Target: a Fic family protein from Pseudomonadota, with the sequence MREAGDTDQVSDQVKMLLEAIGNSELSGSELMNALGFSHRPTFRANYLNPAMESGWLDRTQPGSPRSPTQRYRLSEKARIWLQTRNEA

Starting minibinder: SREERKEEIRELYEEMYPNFVRIIRLYRRMRERGGEGPDEEEERELERLIAERRELRKQLERLEEELEREEQ

Co-folded model of the target and the binder:
């Protein structure tokens, strides 16, 4: 995730990923597989956690961060960003 | 050259995007079927797409590493 800010510095790669995820809810393993990573700790530290910290992804079960059934979906920020770009 | 590496990386992202879309759509389709059980054809296709994705990522990582060396 190479974002310099939270509004205008979204790379084409990130935009494409957000568009493809859309309204889907994905497990950590599904995201890892779809992104092509094979080492879970590196995926979590370098991609999943930063995406949540930057406000692009949310847990579907935020009260249970270690739930084995945890899934991830686009945040409201990400969904609004996509709607704004698509209306242009 | 640096410009050739950048172009190769761009081309690789163009291959990676449709692959990502297909994987996400397959996961969504499989989840929407719920209790119908697995479809062998969809599982085989998913495995192919994931394997392809992992190879594309390895290529991307090699090209990015090469670009970093060339910037010095």
């Amino acid at each position: 995730m190479r974002e310099a800010g939270d509004t205008d510095q979204v790379s084409d790669q990130v935009k494409m990923l957000l568009e493809a995820i859309g309204n889907s809810e994905l497990s950590g393993s599904e995201l890892m597989n779809a992104l092509g990573f094979s080492h879970r700790p590196t995926f979590r530290a370098n991609y999943l956690n930063p995406a949540m910290e930057s406000g692009w992804l949310d847990r579907t079960q935020p009260g249970s961060p270690r739930s084995p059934t945890q899934r991830y979906r686009l945040s409201e920020k990400a969904r609004i960003w996509l709607q704004t770009r698509n209306e242009a | 050259s640096r410009e050739e590496r950048k172009e190769e990386i761009r081309e690789l992202y163009e291959e990676m995007y449709p692959n990502f879309v297909r994987i996400i759509r397959l996961y969504r389709r499989m989840r929407e079927r719920g209790g119908e059980g697995p479809d062998e054809e969809e599982e085989r296709e998913l495995e192919r797409l994931i394997a392809e994705r992992r190879e594309l990522r390895k290529q991307l990582e090699r090209l990015e590493e090469e670009l970093e060396r060339e910037e010095q």

All structures and changes in binding described here are predicted, not measured.

## Mutant 1

The predicted effect of Y17I+R31L+E61Y on binding is strongly unfavorable. In the starting binder, Tyr17 rests on target Met16, Arg31 forms a salt bridge with target Glu30, and Glu61 grazes target Phe37. The mutant cannot be placed reliably on the target, so loss of the ring and the charge is only a possible cause.

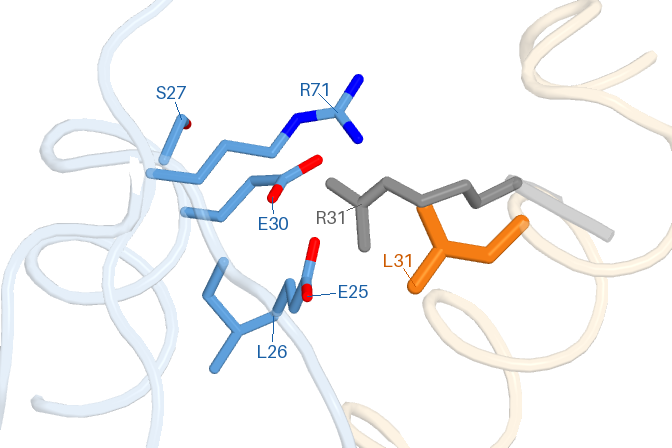
R31L overlaid on the earlier pose near target Glu25, Glu30 and Arg71, with the old side chain gray, the new one orange and target residues blue. Throughout, dashed lines are the polar contacts of just the one model drawn; the description keeps to bonds found in a majority of the models.

## Mutant 2

Introduced into the starting binder, I23M+I24W is a large setback for predicted binding. The two isoleucines, on helix 1, lie against target Ala34 and Leu26, respectively. No dependable complex emerges for the mutant; tryptophan may be too bulky here, but its effect cannot be separated from that of methionine.

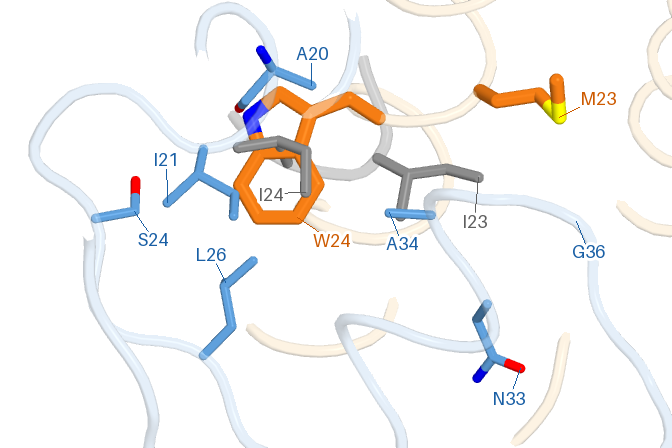
I23M+I24W beside target Ala20, Ile21, Leu26 and Ala34.

## Mutant 3

Y13Q+F20V is expected to leave the binder holding the target less tightly. Binder residue 13 shifts from target Gln13 to Asp12. Binder Phe20 spans target Leu17, Ala20, Ile21, Ala34 and Leu35, whereas valine reaches only Ala20. New packing by binder Val21 and Ile24 apparently fails to compensate.

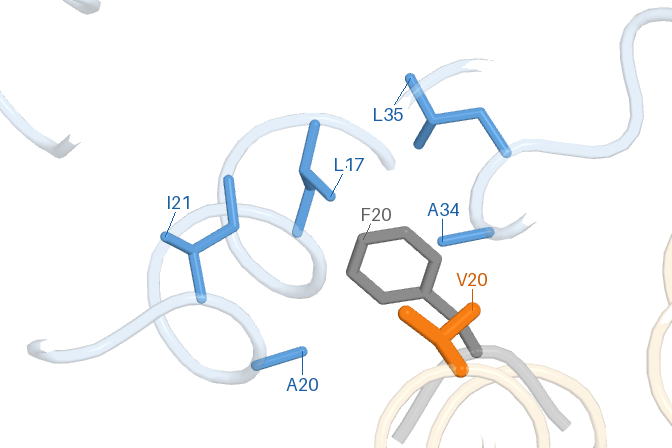
F20V among target Leu17, Ala20, Ile21, Ala34 and Leu35.

## Mutant 4

For F20V+R53Q, the computed effect on binding is favorable, and both edits are carried forward. Binder Val20 now meets target Met16, Ala20 and Ala34. On helix 2, Gln53 keeps arginine's hydrogen bond to the backbone of target Ala34 but loses the one to Leu35. Binder Tyr13 gains contact with target Asp12 and Met16. Since mutant 3 shares F20V, the difference lies in keeping Tyr13, adding Gln53, or both.

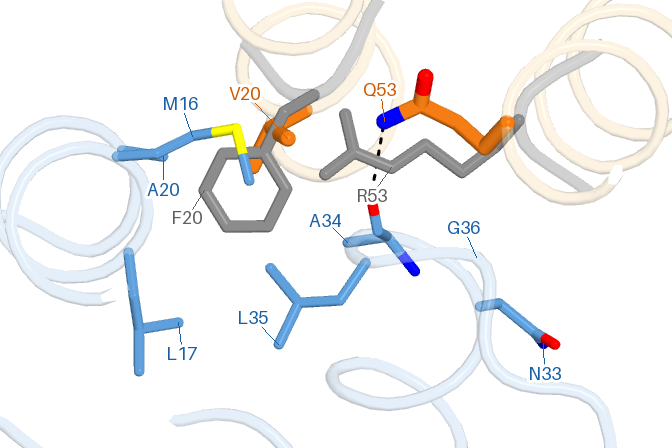
F20V+R53Q with target Met16, Ala20, Ala34 and Leu35.

## Mutant 5

Added to the best design so far, R31E+R57Q is roughly neutral for predicted binding and is not kept. Binder Glu31 pairs with target Arg71 in place of Glu30, plausibly an even trade of salt bridges. Binder Gln57 still hydrogen-bonds to target Gln13, but no longer to the Leu35 backbone.

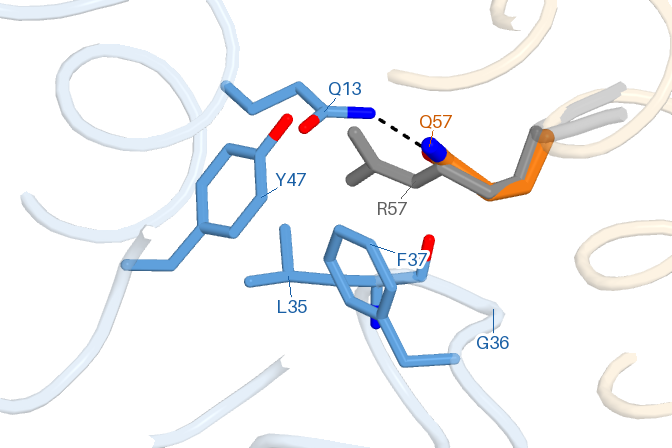
R57Q near target Gln13, Leu35, Gly36 and Phe37.

## Mutant 6

Y17L+Y27M+R57A is predicted to leave binding much weaker. Binder residue 17 moves from target Met16 and Glu19 to Gln13. Binder Met27 stays against target Glu30 but lacks tyrosine's hydrogen bond to Asn33, and binder Ala57 touches only target Gly36. The loss of both rings and of polar contacts may add up.

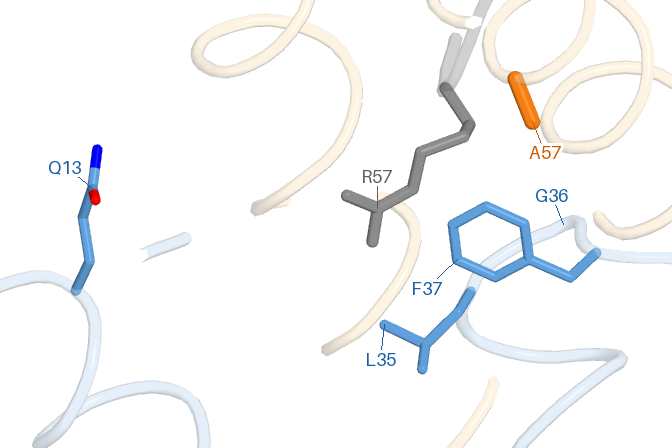
R57A facing target Gln13, Leu35, Gly36 and Phe37.

## Mutant 7

The modelled effect of R2I+E15Q+E64M on binding is favorable, and all three edits join the best design so far. None of these binder positions contacts the target steadily beforehand, and afterward only Met64 brushes target Gln13. Binder Arg31 regains a hydrogen bond to the backbone of target Glu25, but the contacts otherwise leave the gain unexplained.

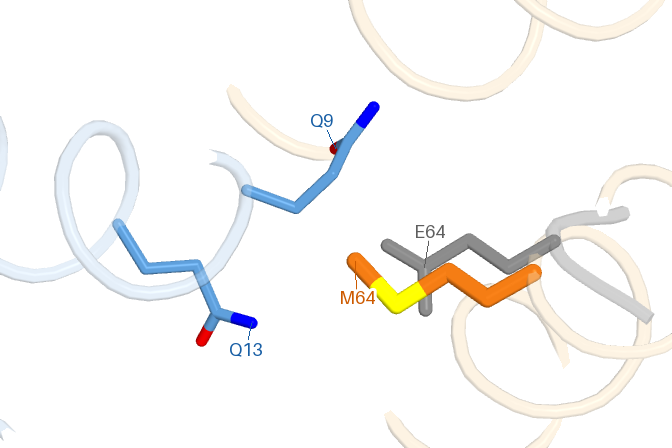
E64M near target Gln9 and Gln13.

## Mutant 8

In this binder, M16W+R57A is a setback for predicted binding. Binder Trp16 packs against target Leu35 and bonds to its backbone, where methionine made little contact. However, binder Ala57 gives up arginine's hydrogen bonds to target Gln13 and Leu35. The binder also shifts, and its Tyr17 leaves target Met16 and Glu19, losses that may outweigh the gain.

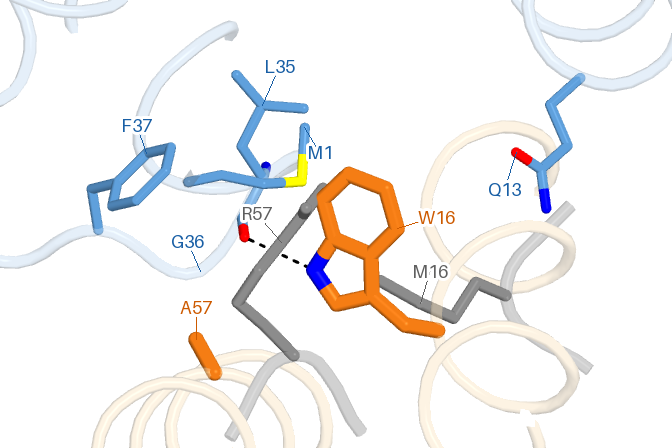
M16W+R57A with target Gln13, Leu35, Gly36 and Phe37.

## Mutant 9

Y27R+R28Q is expected to loosen binding. Binder Tyr27 lies on target Glu30 and hydrogen-bonds to Asn33, whereas arginine finds no stable partner despite the nearby acid. Binder Gln28 turns a marginal contact with target Ser24 into a hydrogen bond, seemingly too little to offset the loss.

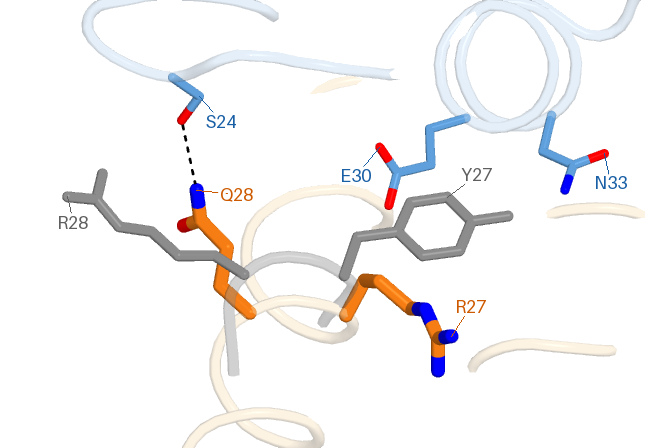
Y27R+R28Q beside target Ser24, Glu30 and Asn33.

## Mutant 10

For Y13L+R31E+R57Q, the predicted effect on binding is unfavorable. Binder Glu31 again pairs with target Arg71, while binder residues 13 and 57 both lose hydrogen bonds to target Gln13. The neutral result of R31E+R57Q in mutant 5 points toward Y13L, although that test used an earlier design.

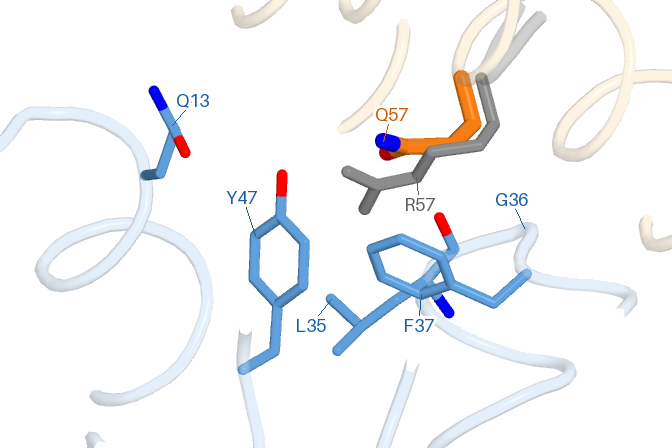
R57Q alongside target Gln13, Leu35, Gly36 and Phe37.

## Mutant 11

Introduced together, M16I+Y27K+M64F is a major setback for computed binding, and no reliable arrangement on the target results. Binder Met16 and Met64 only skim the target beforehand. Removing binder Tyr27 from target Glu30 and Asn33 is therefore a plausible cause, though not an isolated one.

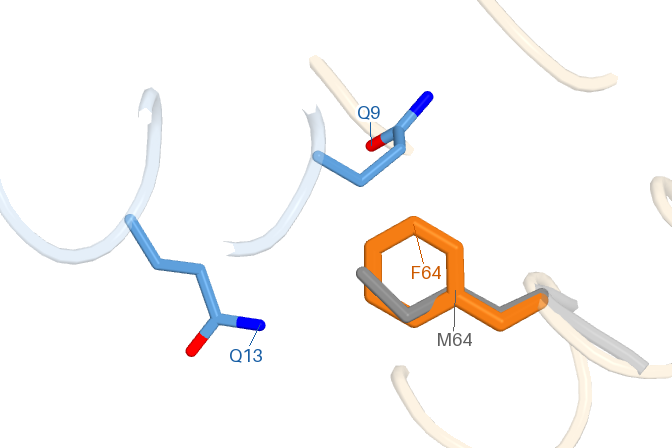
M64F overlaid on the earlier pose near target Gln9 and Gln13.

## Mutant 12

G35P+R57Q is predicted to leave the binder holding the target more tightly, and both edits are kept. Binder Gln57 stays on target Gly36 and Phe37 without arginine's hydrogen bonds, while binder Met16, Arg31 and Gln53 gain packing on target Met16, Arg71 and Leu35, respectively. Binder Pro35, like the glycine before it, makes no lasting target contact. It may stiffen its loop, which would fit the lack of gain in earlier mutants carrying R57Q.

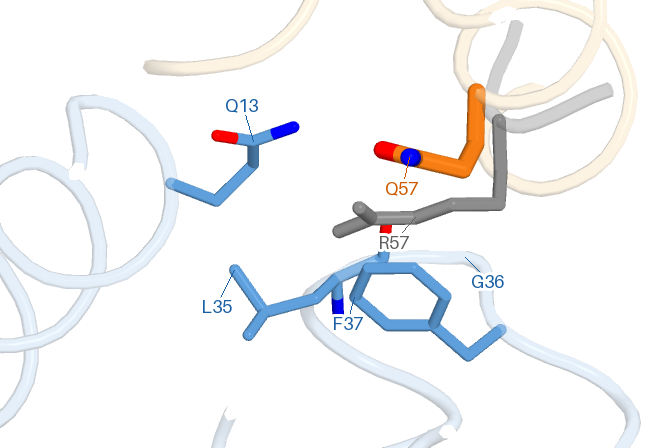
R57Q with target Gln13, Leu35, Gly36 and Phe37.

## Mutant 13

The computed effect of I23Q+E61V on binding is essentially null, and neither edit is kept. Binder residue 23 exchanges packing on target Ala34 for hydrogen bonds to the Asn33 and Ala34 backbone, while binder Arg54 loses its bond to Asn33; these changes may cancel. Binder residue 61 drops a faint contact with target Phe37.

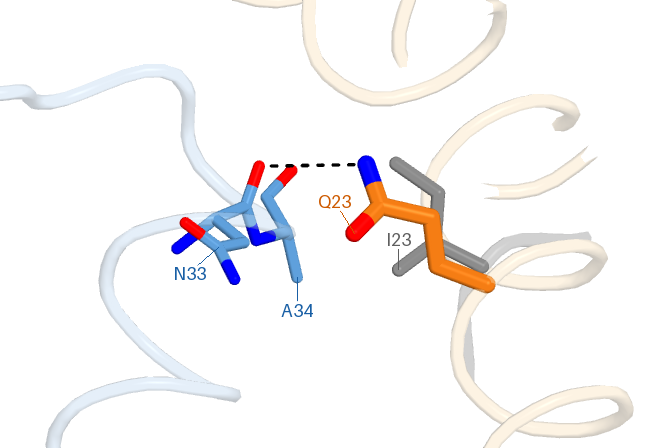
I23Q beside target Asn33 and Ala34.

## Mutant 14

Placed in the best design so far, Q53T+R54N is a setback for predicted binding. Both shorter side chains preserve packing on the target, but binder Thr53 loses the hydrogen bond to the backbone of target Ala34, and binder Asn54 the one to target Asn33. Insufficient reach is a likely explanation.

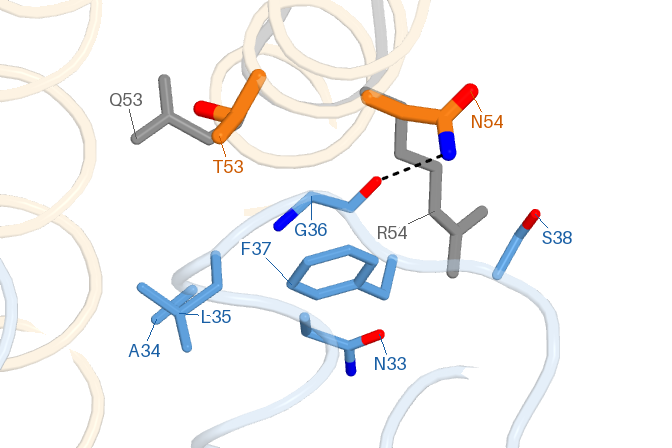
Q53T+R54N along target Asn33, Ala34, Leu35 and Gly36.

## Mutant 15

V21F+I50F+R54K is expected to weaken binding. Binder Phe21 adds target Glu19 to valine's contact with Ala20, and binder Phe50 remains on target Asn33, to which Lys54, unlike arginine, makes no hydrogen bond. Binder Val20 loses target Met16 and Ala34, suggesting that the added bulk disturbs the central packing.

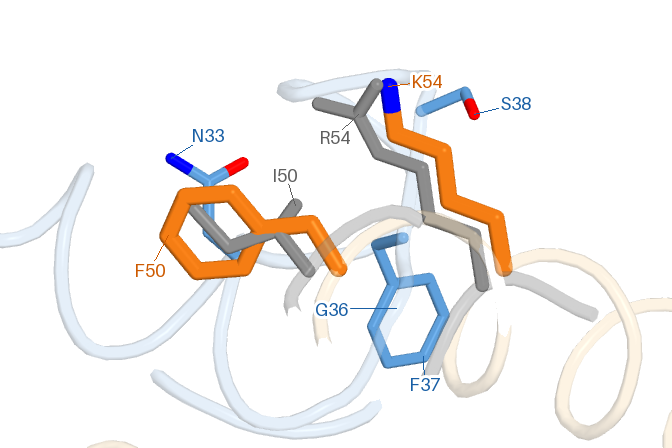
I50F+R54K near target Asn33 and Gly36.

## Mutant 16

For Y13M+Q53N, the predicted effect on binding is about null, and the edits are not retained. Binder Met13 loses target Gln13 but still covers Asp12 and Met16, and binder Asn53 keeps the backbone bond to target Ala34. These surviving contacts may be the more important ones.

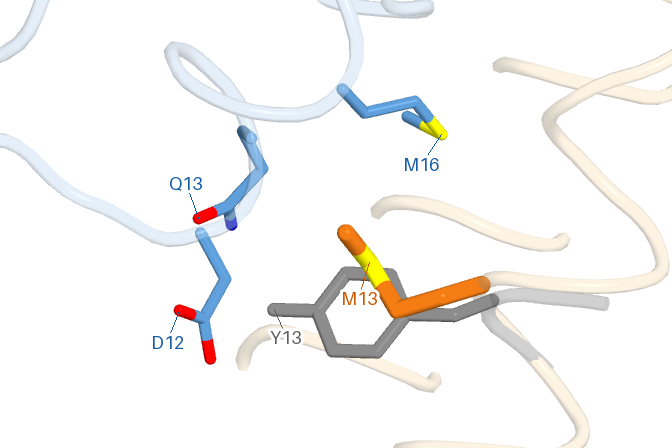
Y13M against target Asp12, Gln13 and Met16.

## Mutant 17

Introduced into helix 2, I50L+L60A is a setback for modelled binding. Binder Leu50 maintains contact with target Asn33, but binder Ala60 no longer reaches target Gln13. Binder Tyr13 also loses target Asp12, Met16 and its hydrogen bond to Gln13, so Leu60 may help position that ring.

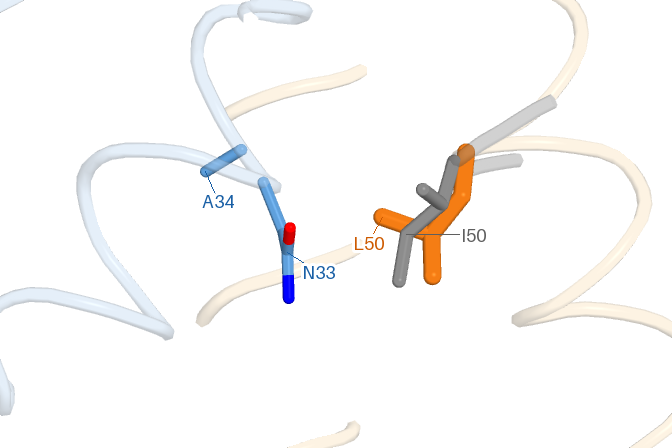
I50L next to target Asn33 and Ala34.

## Mutant 18

Y17M+R31G+R54F is predicted to leave the binder holding the target far less tightly. Binder residue 17 abandons target Met16, Glu19 and Ala20 for Gln13. Binder Gly31 loses all of arginine's contacts, and binder Phe54 meets target Ser38 instead of Asn33 and Gly36. Losses spread across both helices probably account for the size of the drop.

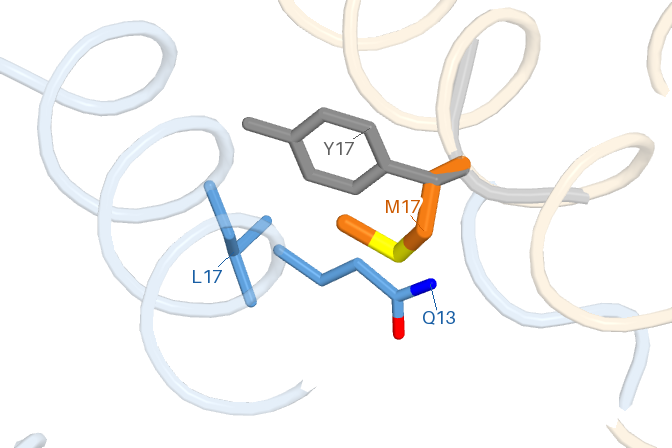
Y17M near target Gln13 and Leu17, with the old binder overlaid on the new pose.

## Final design

The best design overall is mutant 12, which carries R2I+E15Q+F20V+G35P+R53Q+R57Q+E64M. Its interface is modelled with confidence, and its predicted binding is far better than that of the starting binder.

Final sequence: SIEERKEEIRELYEQMYPNVVRIIRLYRRMRERGPEGPDEEEERELERLIAEQRELQKQLERLMEELEREEQ

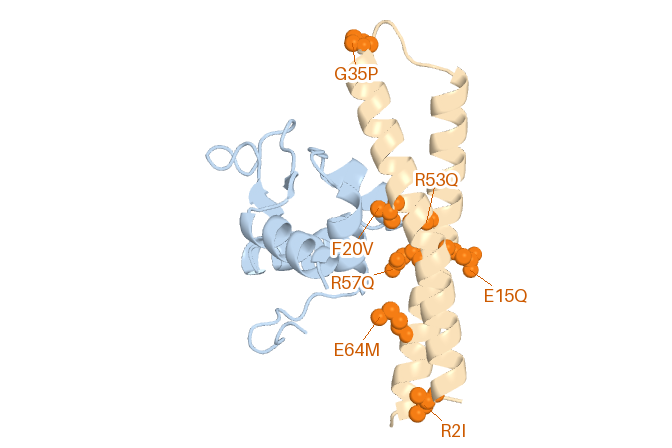
The final complex, with the target pale blue, the binder pale orange and side chains that differ from the start as orange spheres.

## What the target favors

Because edits come in groups, preferences at single positions are inferences. On binder helix 1, the predictions favor compact nonpolar side chains at positions 20, 21 and 24, over the patch formed by target Met16, Ala20, Ile21, Leu26 and Ala34. They favor tyrosines on either side: binder Tyr17 on target Met16 and Glu19, and binder Tyr27 on target Glu30 and Asn33. Every mutant replacing either one fares worse. Binder position 13 suits tyrosine or perhaps methionine, and position 31 a side chain that forms a salt bridge.

On binder helix 2, the predictions favor an amide at 53 for the backbone of target Ala34, arginine at 54 beside target Asn33, glutamine at 57 against target Gly36 and Phe37, and leucine at 60 on target Gln13. They disfavor designs with alanine at binder position 57 or 60, or with new aromatic bulk at 16, 21, 24 or 50, even where that bulk adds contacts.